The binder covers a mixed surface on its target, a DNA-binding HxlR family transcriptional regulator from Methanococcus maripaludis. Helices present a phenylalanine among polar and charged side chains, while a loop offers leucine, proline and lysine in a row. The binder, a 91-residue minibinder, meets this surface mostly with its third helix.

Target sequence: MVTRVLFKKHVREVLELLGKHEELYFSEISELLGVHQGSLSRVMKELTDEKFIEKRKEEKDVALPKAYYALTKIGKTALDIYDIVNKMEKMQKEL

Starting binder: NSPILRGWYVVRRGDRLVEIEFEGSFDSMEELIDFVEREVLARASGDEADAVREMLAFMRWARREGYSPKRVLDYLADQAAEVEMEAAAEQ

A model of the two together, with the target as the first chain:
Amino acid sequence: MVTRVLFKKHVREVLELLGKHEELYFSEISELLGVHQGSLSRVMKELTDEKFIEKRKEEKDVALPKAYYALTKIGKTALDIYDIVNKMEKMQKEL
Amino acid sequence: NSPILRGWYVVRRGDRLVEIEFEGSFDSMEELIDFVEREVLARASGDEADAVREMLAFMRWARREGYSPKRVLDYLADQAAEVEMEAAAEQ
Repeated sequence: MVTRVLFKKHVREVLELLGKHEELYFSEISELLGVHQGSLSRVMKELTDEKFIEKRKEEKDVALPKAYYALTKIGKTALDIYDIVNKMEKMQKEL
Repeated sequence: NSPILRGWYVVRRGDRLVEIEFEGSFDSMEELIDFVEREVLARASGDEADAVREMLAFMRWARREGYSPKRVLDYLADQAAEVEMEAAAEQ
């Protein structure tokens, strides 16, 4: 279910990071977020399985090819949900 | 003052995965290889030792090609993530 995934640990920060950088390698995501590589791999697998992100490979002529990750259309749409959450939290604080 | 680098190498052996993890500061491939030989290989046995030897063979190739420790370890981590995700999908 889309809403359950979006609020799991690390998910928001991964999706927002990919929104800012368009595409990143696994190791870059781990480094930028300070998330342990094993924990991150489980998050990235779930996001890929649920189609919020997609994996892209460098061309085969690169000596050490890596995979990058990018938001899908669904993943980009998820960022709008976080904007709504921010608005709701702001409304709560103004009460 | 050199950043801490993390090594993560995963290889399939039959129906299981063998994982090698370590961390340290490495200013050259020579330092990385020496560390892996002294601190990782020396403490490994069986399938783990075989995996470390495979990783070392790759690292020696990468040294000859002029790659940095960070570039090599980042590549290995990206590959390890793929292996882990592929294995989980088979379950």

All structures and outcomes here are computed predictions about the interface, not measurements. Each variant is built on the running best, which begins as the starting binder. Residues belong to the binder unless marked as the target's.

## Variant 1: D78T/A81I

In helix 3, Asp78 hydrogen-bonds to the backbone of target Phe26 and Ser27 and touches target Lys66, while Ala81 rests against target Phe26. Does D78T/A81I do anything to binding?

Yes, it greatly weakens predicted binding, and the binder no longer has a reliable placement. Two branched side chains may fit poorly so close to the target, though neither can be blamed alone.

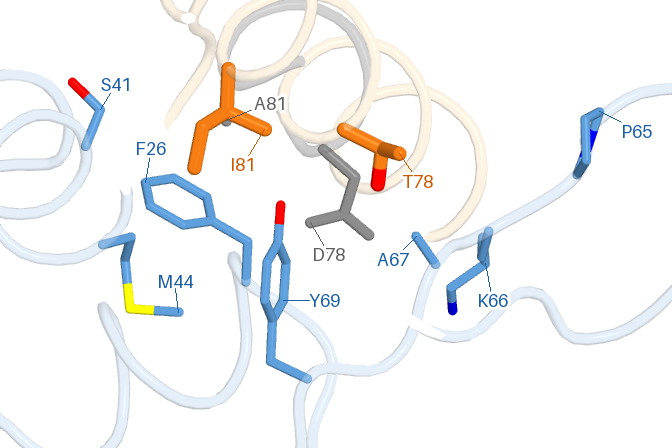
D78T/A81I near target Phe26, Met44 and Lys66, with old side chains in gray, new ones in orange and target residues in blue. In every panel, a dashed line is a polar contact in that particular model; the text counts only contacts that most of the models share.

## Variant 2: A81G

Does A81G, which removes the methyl group lying against target Phe26, leave the target bound more firmly than the running best does?

No, far less firmly, by prediction. Gly81 loses that contact and only grazes target Ser41. The methyl probably fills a small space beside the ring, and glycine may also loosen the helix.

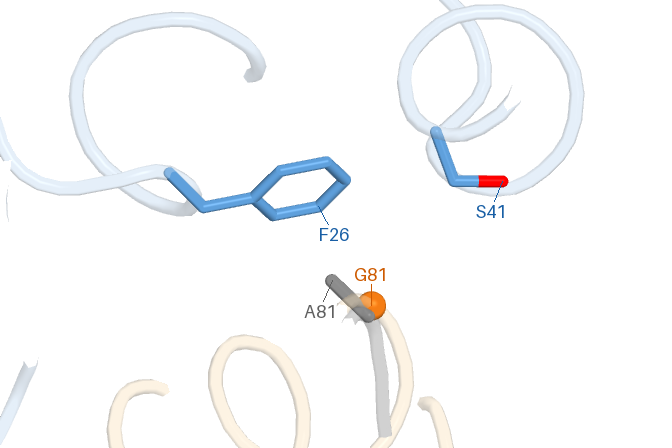
A81G with target Phe26 and Ser41.

## Variant 3: Y75M

Tyr75, in helix 3, lies across target Leu64, Pro65 and Lys66. Should Y75M be considered a downgrade from the running best?

Yes, a severe predicted downgrade. No dependable bound arrangement emerges, which suggests that flexible methionine cannot replace the broad, rigid face that tyrosine offers the loop.

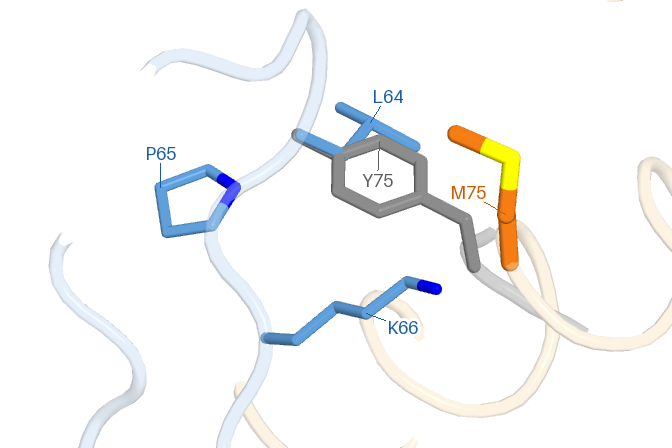
Y75M with target Leu64, Pro65 and Lys66.

## Variant 4: F58K/E84N

Phe58, in helix 2, touches target Leu64, and Glu84, in helix 3, just reaches target Ser41. Could F58K/E84N boost affinity?

No, it is expected to reduce it. Lys58 makes no lasting contact, Asn84 stays marginal, and Asp78 loses its bond to the backbone of target Phe26. A charge may be unwelcome at the formerly hydrophobic position 58, but the two mutations are not separated.

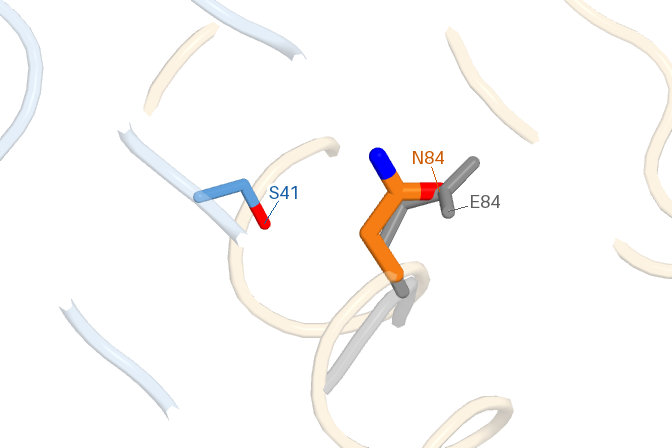
E84N with target Ser41.

## Variant 5: D74H

Asp74, in helix 3, sits against target Ser27. What is the expected outcome of D74H relative to the running best?

Binding is predicted to be impaired. His74 keeps the contact and Trp61 gains one with target Ala63, but Tyr75 leaves target Pro65 and Asp78 loses its bond to the backbone of target Phe26. The ring may nudge its helix neighbours out of position.

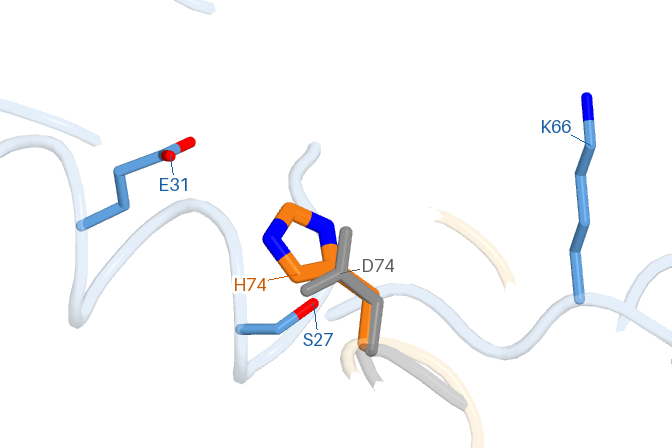
D74H with target Ser27, Glu31 and Lys66.

## Variant 6: D74Q

Does D74Q, which replaces the same aspartate beside target Ser27 with a longer, neutral amide, affect binding at all?

Yes, it weakens modelled binding. Gln74 still meets that serine and Glu82 reaches target Lys55, but Met85 slips off target Ser41. Together with D74H, this hints that short length, negative charge or both matter here.

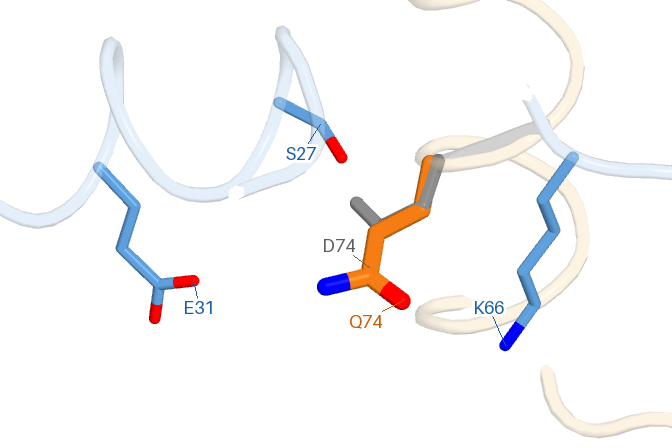
D74Q with target Ser27, Glu31 and Lys66.

## Variant 7: D78H

Asp78 bonds to the backbone of target Phe26 and Ser27, next to target Lys66. Is the target held more firmly with D78H?

No, the predicted hold is much weaker, and the binder cannot be placed with confidence. A compact carboxylate suits backbone NH groups and a nearby lysine, a role that bulky, largely neutral histidine probably cannot fill.

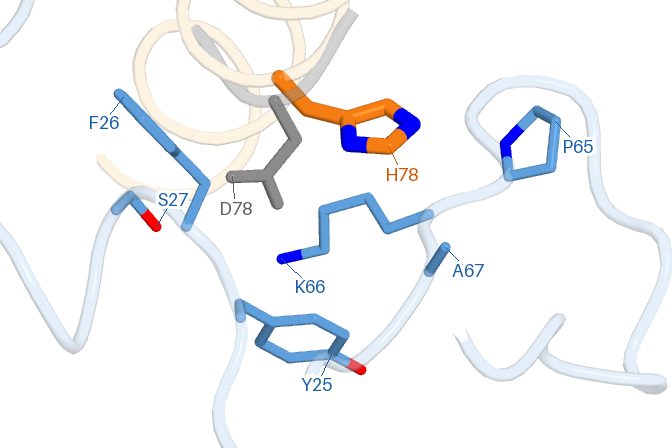
D78H with target Phe26, Ser27 and Lys66.

## Variant 8: N1Q/F58L

Asn1, at the start of the chain, has no regular target partner, while Phe58 leans on target Leu64. Is N1Q/F58L a downgrade?

No, it is a predicted upgrade and becomes the running best. Neither new residue keeps a target contact, but Asp74 now touches and hydrogen-bonds to target Tyr25 and gains a backbone hydrogen bond with target Ser27. Tyr75 leaves target Pro65, and Asp78 loses its bond to target Phe26. The benefit seems indirect, perhaps from repacking within the binder, and cannot be assigned to either mutation.

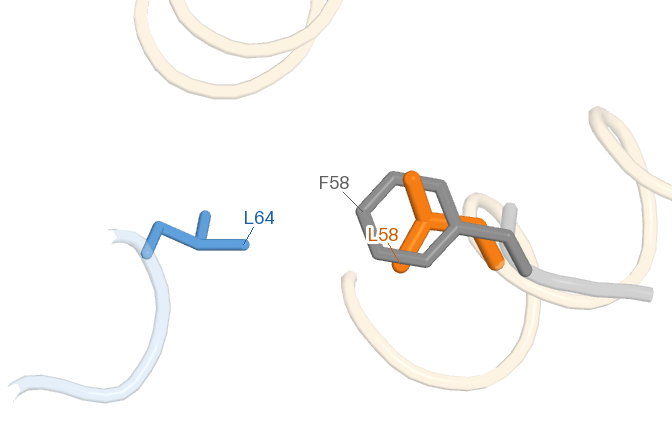
F58L with target Leu64.

## Variant 9: A77E/Q79Y/E84L

In helix 3, Ala77 brushes target Phe26, Ser27 and Gln37, Gln79 skims target Lys57 and Pro65, and Glu84 grazes target Ser41. Could A77E/Q79Y/E84L raise affinity?

No, computed binding falls. Glu77 presses against all three of the alanine's neighbours and, like Arg6, bonds to target Ser30. Tyr75 regains target Pro65, Tyr79 has no stable partner and Leu84 stays marginal. Asp74, however, loses both newly gained hydrogen bonds, which may outweigh the added contacts.

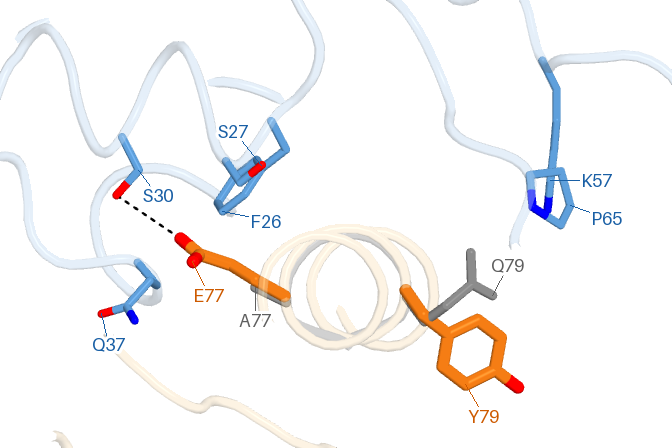
A77E/Q79Y with target Phe26, Ser27, Ser30, Gln37, Lys57 and Pro65.

## Variant 10: R71E

Arg71, in helix 3, touches target Leu64 and bonds to its backbone, but sits near the positive charge of target Lys66. What should be expected of R71E?

Predicted binding improves, and this becomes the running best. Glu71 hardly reaches the leucine, so relief of charge repulsion is a likely reason. Elsewhere, Glu21 bonds to target His36 and Tyr75 returns to target Pro65. At target Ser27, Asp74 trades its backbone bond for a side-chain one, and Asp78 loses its bonds.

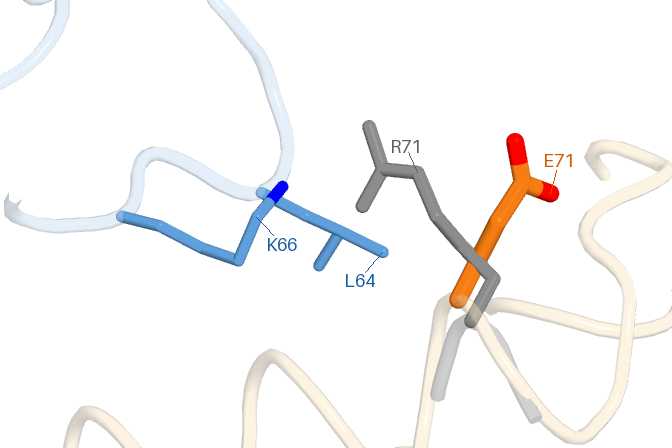
R71E with target Leu64 and Lys66.

## Variant 11: Y75W/Q79I/E82I

Tyr75 covers target Leu64 and Pro65. Further along helix 3, Gln79 skims that proline and Glu82 brushes target Lys55 and Lys57. Does Y75W/Q79I/E82I change binding?

Yes, predicted binding drops sharply, leaving no trustworthy complex. Tryptophan may be too large for the loop, and removing an acid near two lysines may add to the cost, but the shares are unknown.

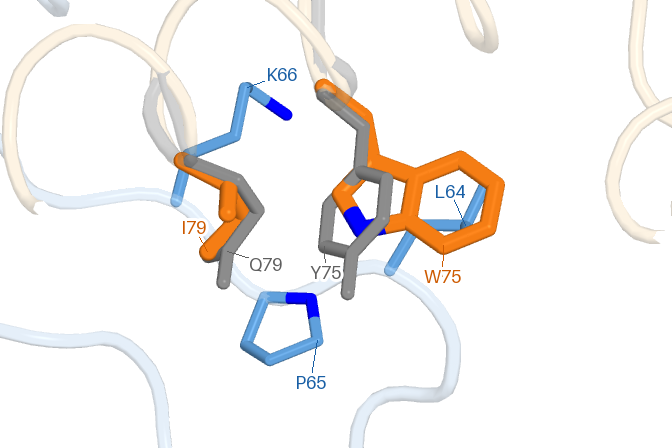
Y75W/Q79I laid onto the earlier design's pose, with target Leu64, Pro65 and Lys66.

## Variant 12: W8Q

Trp8, in strand 1, spreads over target Phe26, Gln37 and Gly38. Does W8Q give a firmer grip than the running best has?

No, the modelled grip is far looser. Gln8 only just reaches target Gln37, and Glu21 loses its bond to target His36, although Trp61 picks up target Ala63. Glutamine probably covers too little of this patch.

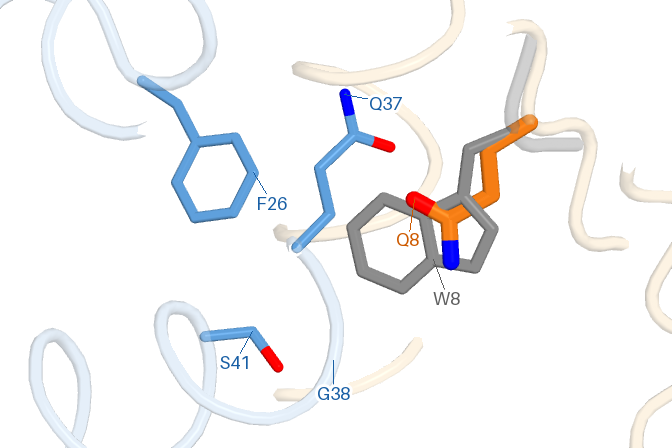
W8Q with target Phe26, Gln37, Gly38 and Ser41.

## Variant 13: W8S/Y67F/D78E

Trp8 covers that same patch, and Tyr67, in a loop, touches target Leu64. Asp78 now lies against target Lys66 and bonds to the backbone of target Ala67. Is W8S/Y67F/D78E a step down?

Yes, a large predicted step down. Ser8 bonds to target Gln37, Phe67 touches target Ala63 and Leu64, and Glu78 moves to target Tyr25 and Phe26, bonding to the backbone of target Phe26 and Ser27. Lost coverage at position 8 and the longer acid's departure from the target loop are both plausible causes.

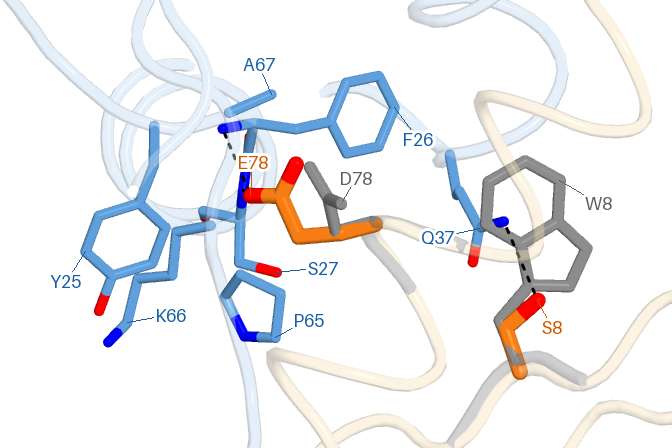
W8S/D78E with target Tyr25, Phe26, Ser27, Gln37, Lys66 and Ala67.

## Variant 14: E21D/D74S/E84Q

Glu21, in strand 2, bonds to target His36. Asp74 bonds to target Tyr25 and Ser27 near target Glu31, and Glu84 skims target Gly38 and Ser41. Could E21D/D74S/E84Q strengthen binding?

No, it is predicted to weaken it greatly. Asp21 scarcely reaches the histidine, and Ser74 bonds only to target Ser27. Gln84 bonds to target Ser41, which Met85 leaves, and Asp78 moves from the target loop to the backbone of target Ser27. Shortening two hydrogen-bonding side chains probably costs more than the new bonds return.

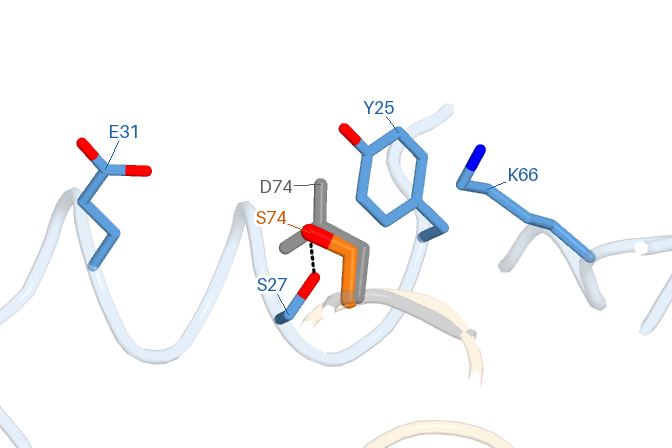
D74S with target Tyr25, Ser27, Glu31 and Lys66.

## Variant 15: Y75R

How is Y75R, which replaces the ring on target Leu64 and Pro65, expected to compare with the running best?

Computed binding is badly impaired. Arg75 touches target Leu64 and bonds to its backbone, but also lies against positively charged target Lys66. The binder shifts: Leu58 and Trp61 gain contacts with the target loop, while Glu21, Tyr67 and Asp78 lose partners. Repulsion and the missing ring may both contribute.

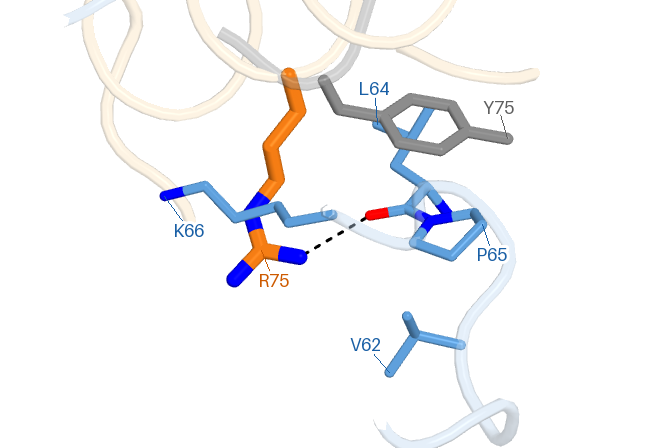
Y75R with target Val62, Leu64, Pro65 and Lys66.

## Variant 16: L5Q/W8R/F35H

Leu5, in strand 1, and Phe35, in helix 1, make no consistent target contact, while Trp8 covers target Phe26, Gln37 and Gly38. Does L5Q/W8R/F35H make any difference?

Yes, it strengthens predicted binding and becomes the running best. Arg8 lies along target Gln37, and Glu84 settles against target Ser41. Arginine's long side chain may supply packing that glutamine and serine could not. Still, the contacts do not fully explain the gain, and the other two mutations may contribute.

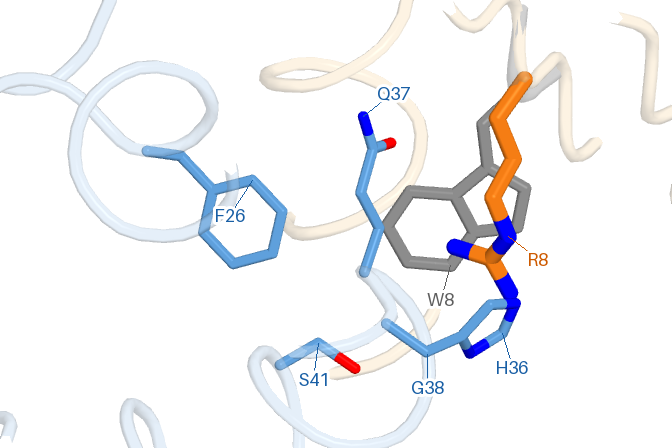
W8R with target Phe26, His36, Gln37, Gly38 and Ser41.

## Variant 17: D74N

Asp74 bonds to target Tyr25 and Ser27, close to the like charge of target Glu31. Does D74N, similar in size but neutral, bind the target more tightly?

No, much less tightly in the prediction. Asn74 keeps the serine but loses the tyrosine, and Asp78 loses both a salt bridge to target Lys57 and its bond to target Ala67. Every replacement tried at position 74 removes the carboxylate, so its hydrogen bonding appears to be worth the nearby repulsion.

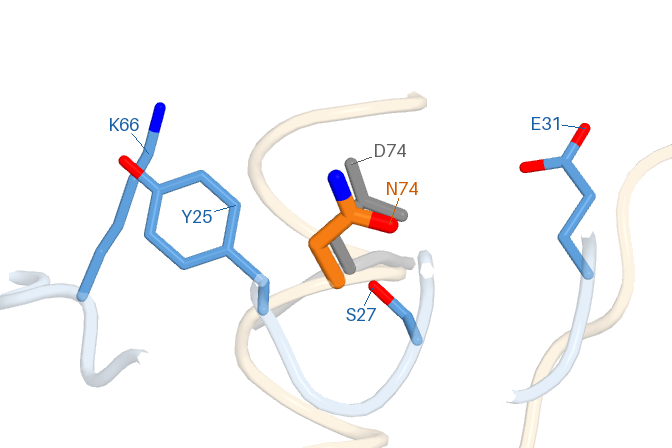
D74N with target Tyr25, Ser27, Glu31 and Lys66.

## Variant 18: E39N/Y67R/Y75E

Glu39, in helix 1, has no lasting target partner. Tyr67 and Tyr75 both touch target Leu64, and Tyr75 also meets target Pro65. Should E39N/Y67R/Y75E count as a downgrade?

Yes, a major predicted downgrade. Arg67 bonds to the backbone of target Leu64, and Glu75 touches target Leu64 and Lys66. Trp61 slides from that leucine to target Val62, Glu65 joins the target loop, and Arg8 and Glu21 lose their partners. Charged residues probably make a poor substitute for the aromatic cradle around the leucine.

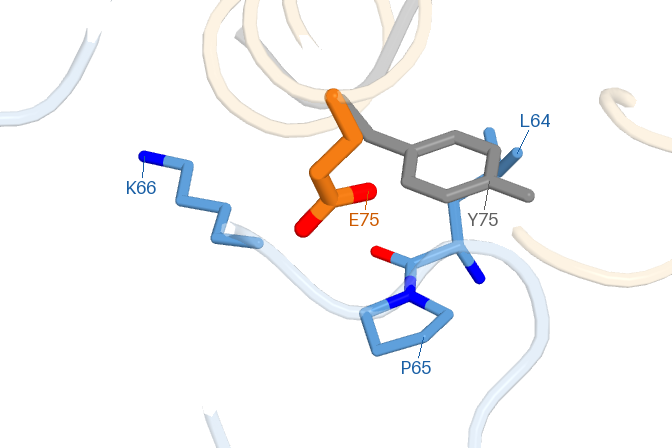
Y75E with target Leu64, Pro65 and Lys66.

## Variant 19: E21P/A89I

Glu21 bonds to target His36, and Ala89, near the end of helix 3, grazes target Lys45. Could E21P/A89I increase affinity?

No, expected affinity decreases. Pro21 loses contact with the target, and Ile89 remains as marginal as the alanine. The missing hydrogen bond is a plausible cause, and proline may also distort the strand.

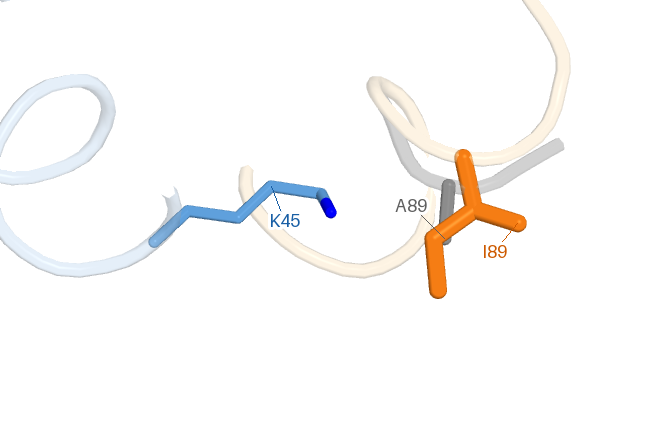
A89I with target Lys45.

## What the target wants

The overall best is variant 16, which carries N1Q/L5Q/W8R/F35H/F58L/R71E. It is predicted to bind far better than the starting binder, and its interface is modelled with confidence.

Final binder: QSPIQRGRYVVRRGDRLVEIEFEGSFDSMEELIDHVEREVLARASGDEADAVREMLALMRWARREGYSPKEVLDYLADQAAEVEMEAAAEQ

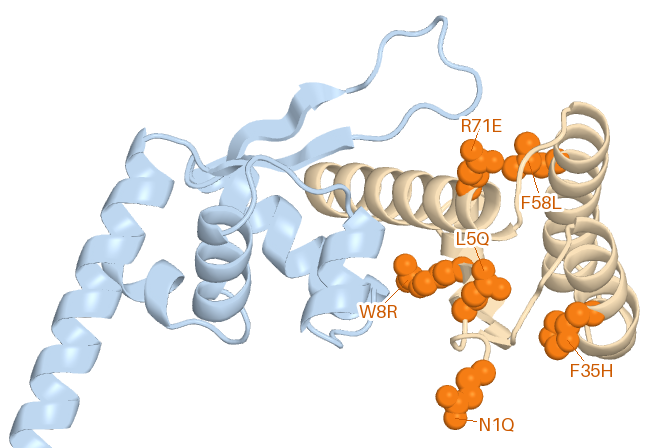
The whole final complex, with the target in pale blue, the binder in pale orange and side chains that differ from the start as orange spheres.

The predictions favor an interface carried by helix 3, with short acids at positions 74 and 78. Asp74 bonds to target Tyr25 and Ser27, while Asp78 engages target Lys57, Lys66 and the backbone of target Ala67. They also favor tyrosine at 75, which joins Trp61 and Tyr67 around target Leu64, and alanine at 81 against target Phe26. Met85 and Ala88 continue the packing toward target Lys45, and Lys70 pairs with target Glu31, though none of these three is varied here.

Around this core, the best predicted design has glutamate at 71 near the target loop, at 21 for target His36 and at 84 for target Ser41. Position 8 appears to need a side chain large enough to lie against target Gln37, either tryptophan or, alongside L5Q/F35H, arginine.

The predictions argue against positive charge beside target Lys66, replacing either central aspartate, exchanging the Tyr75 ring, and glycine at 81. Extra contacts are not enough in themselves: the favored designs keep the aspartates hydrogen-bonded to the target and the aromatic cluster around its loop leucine.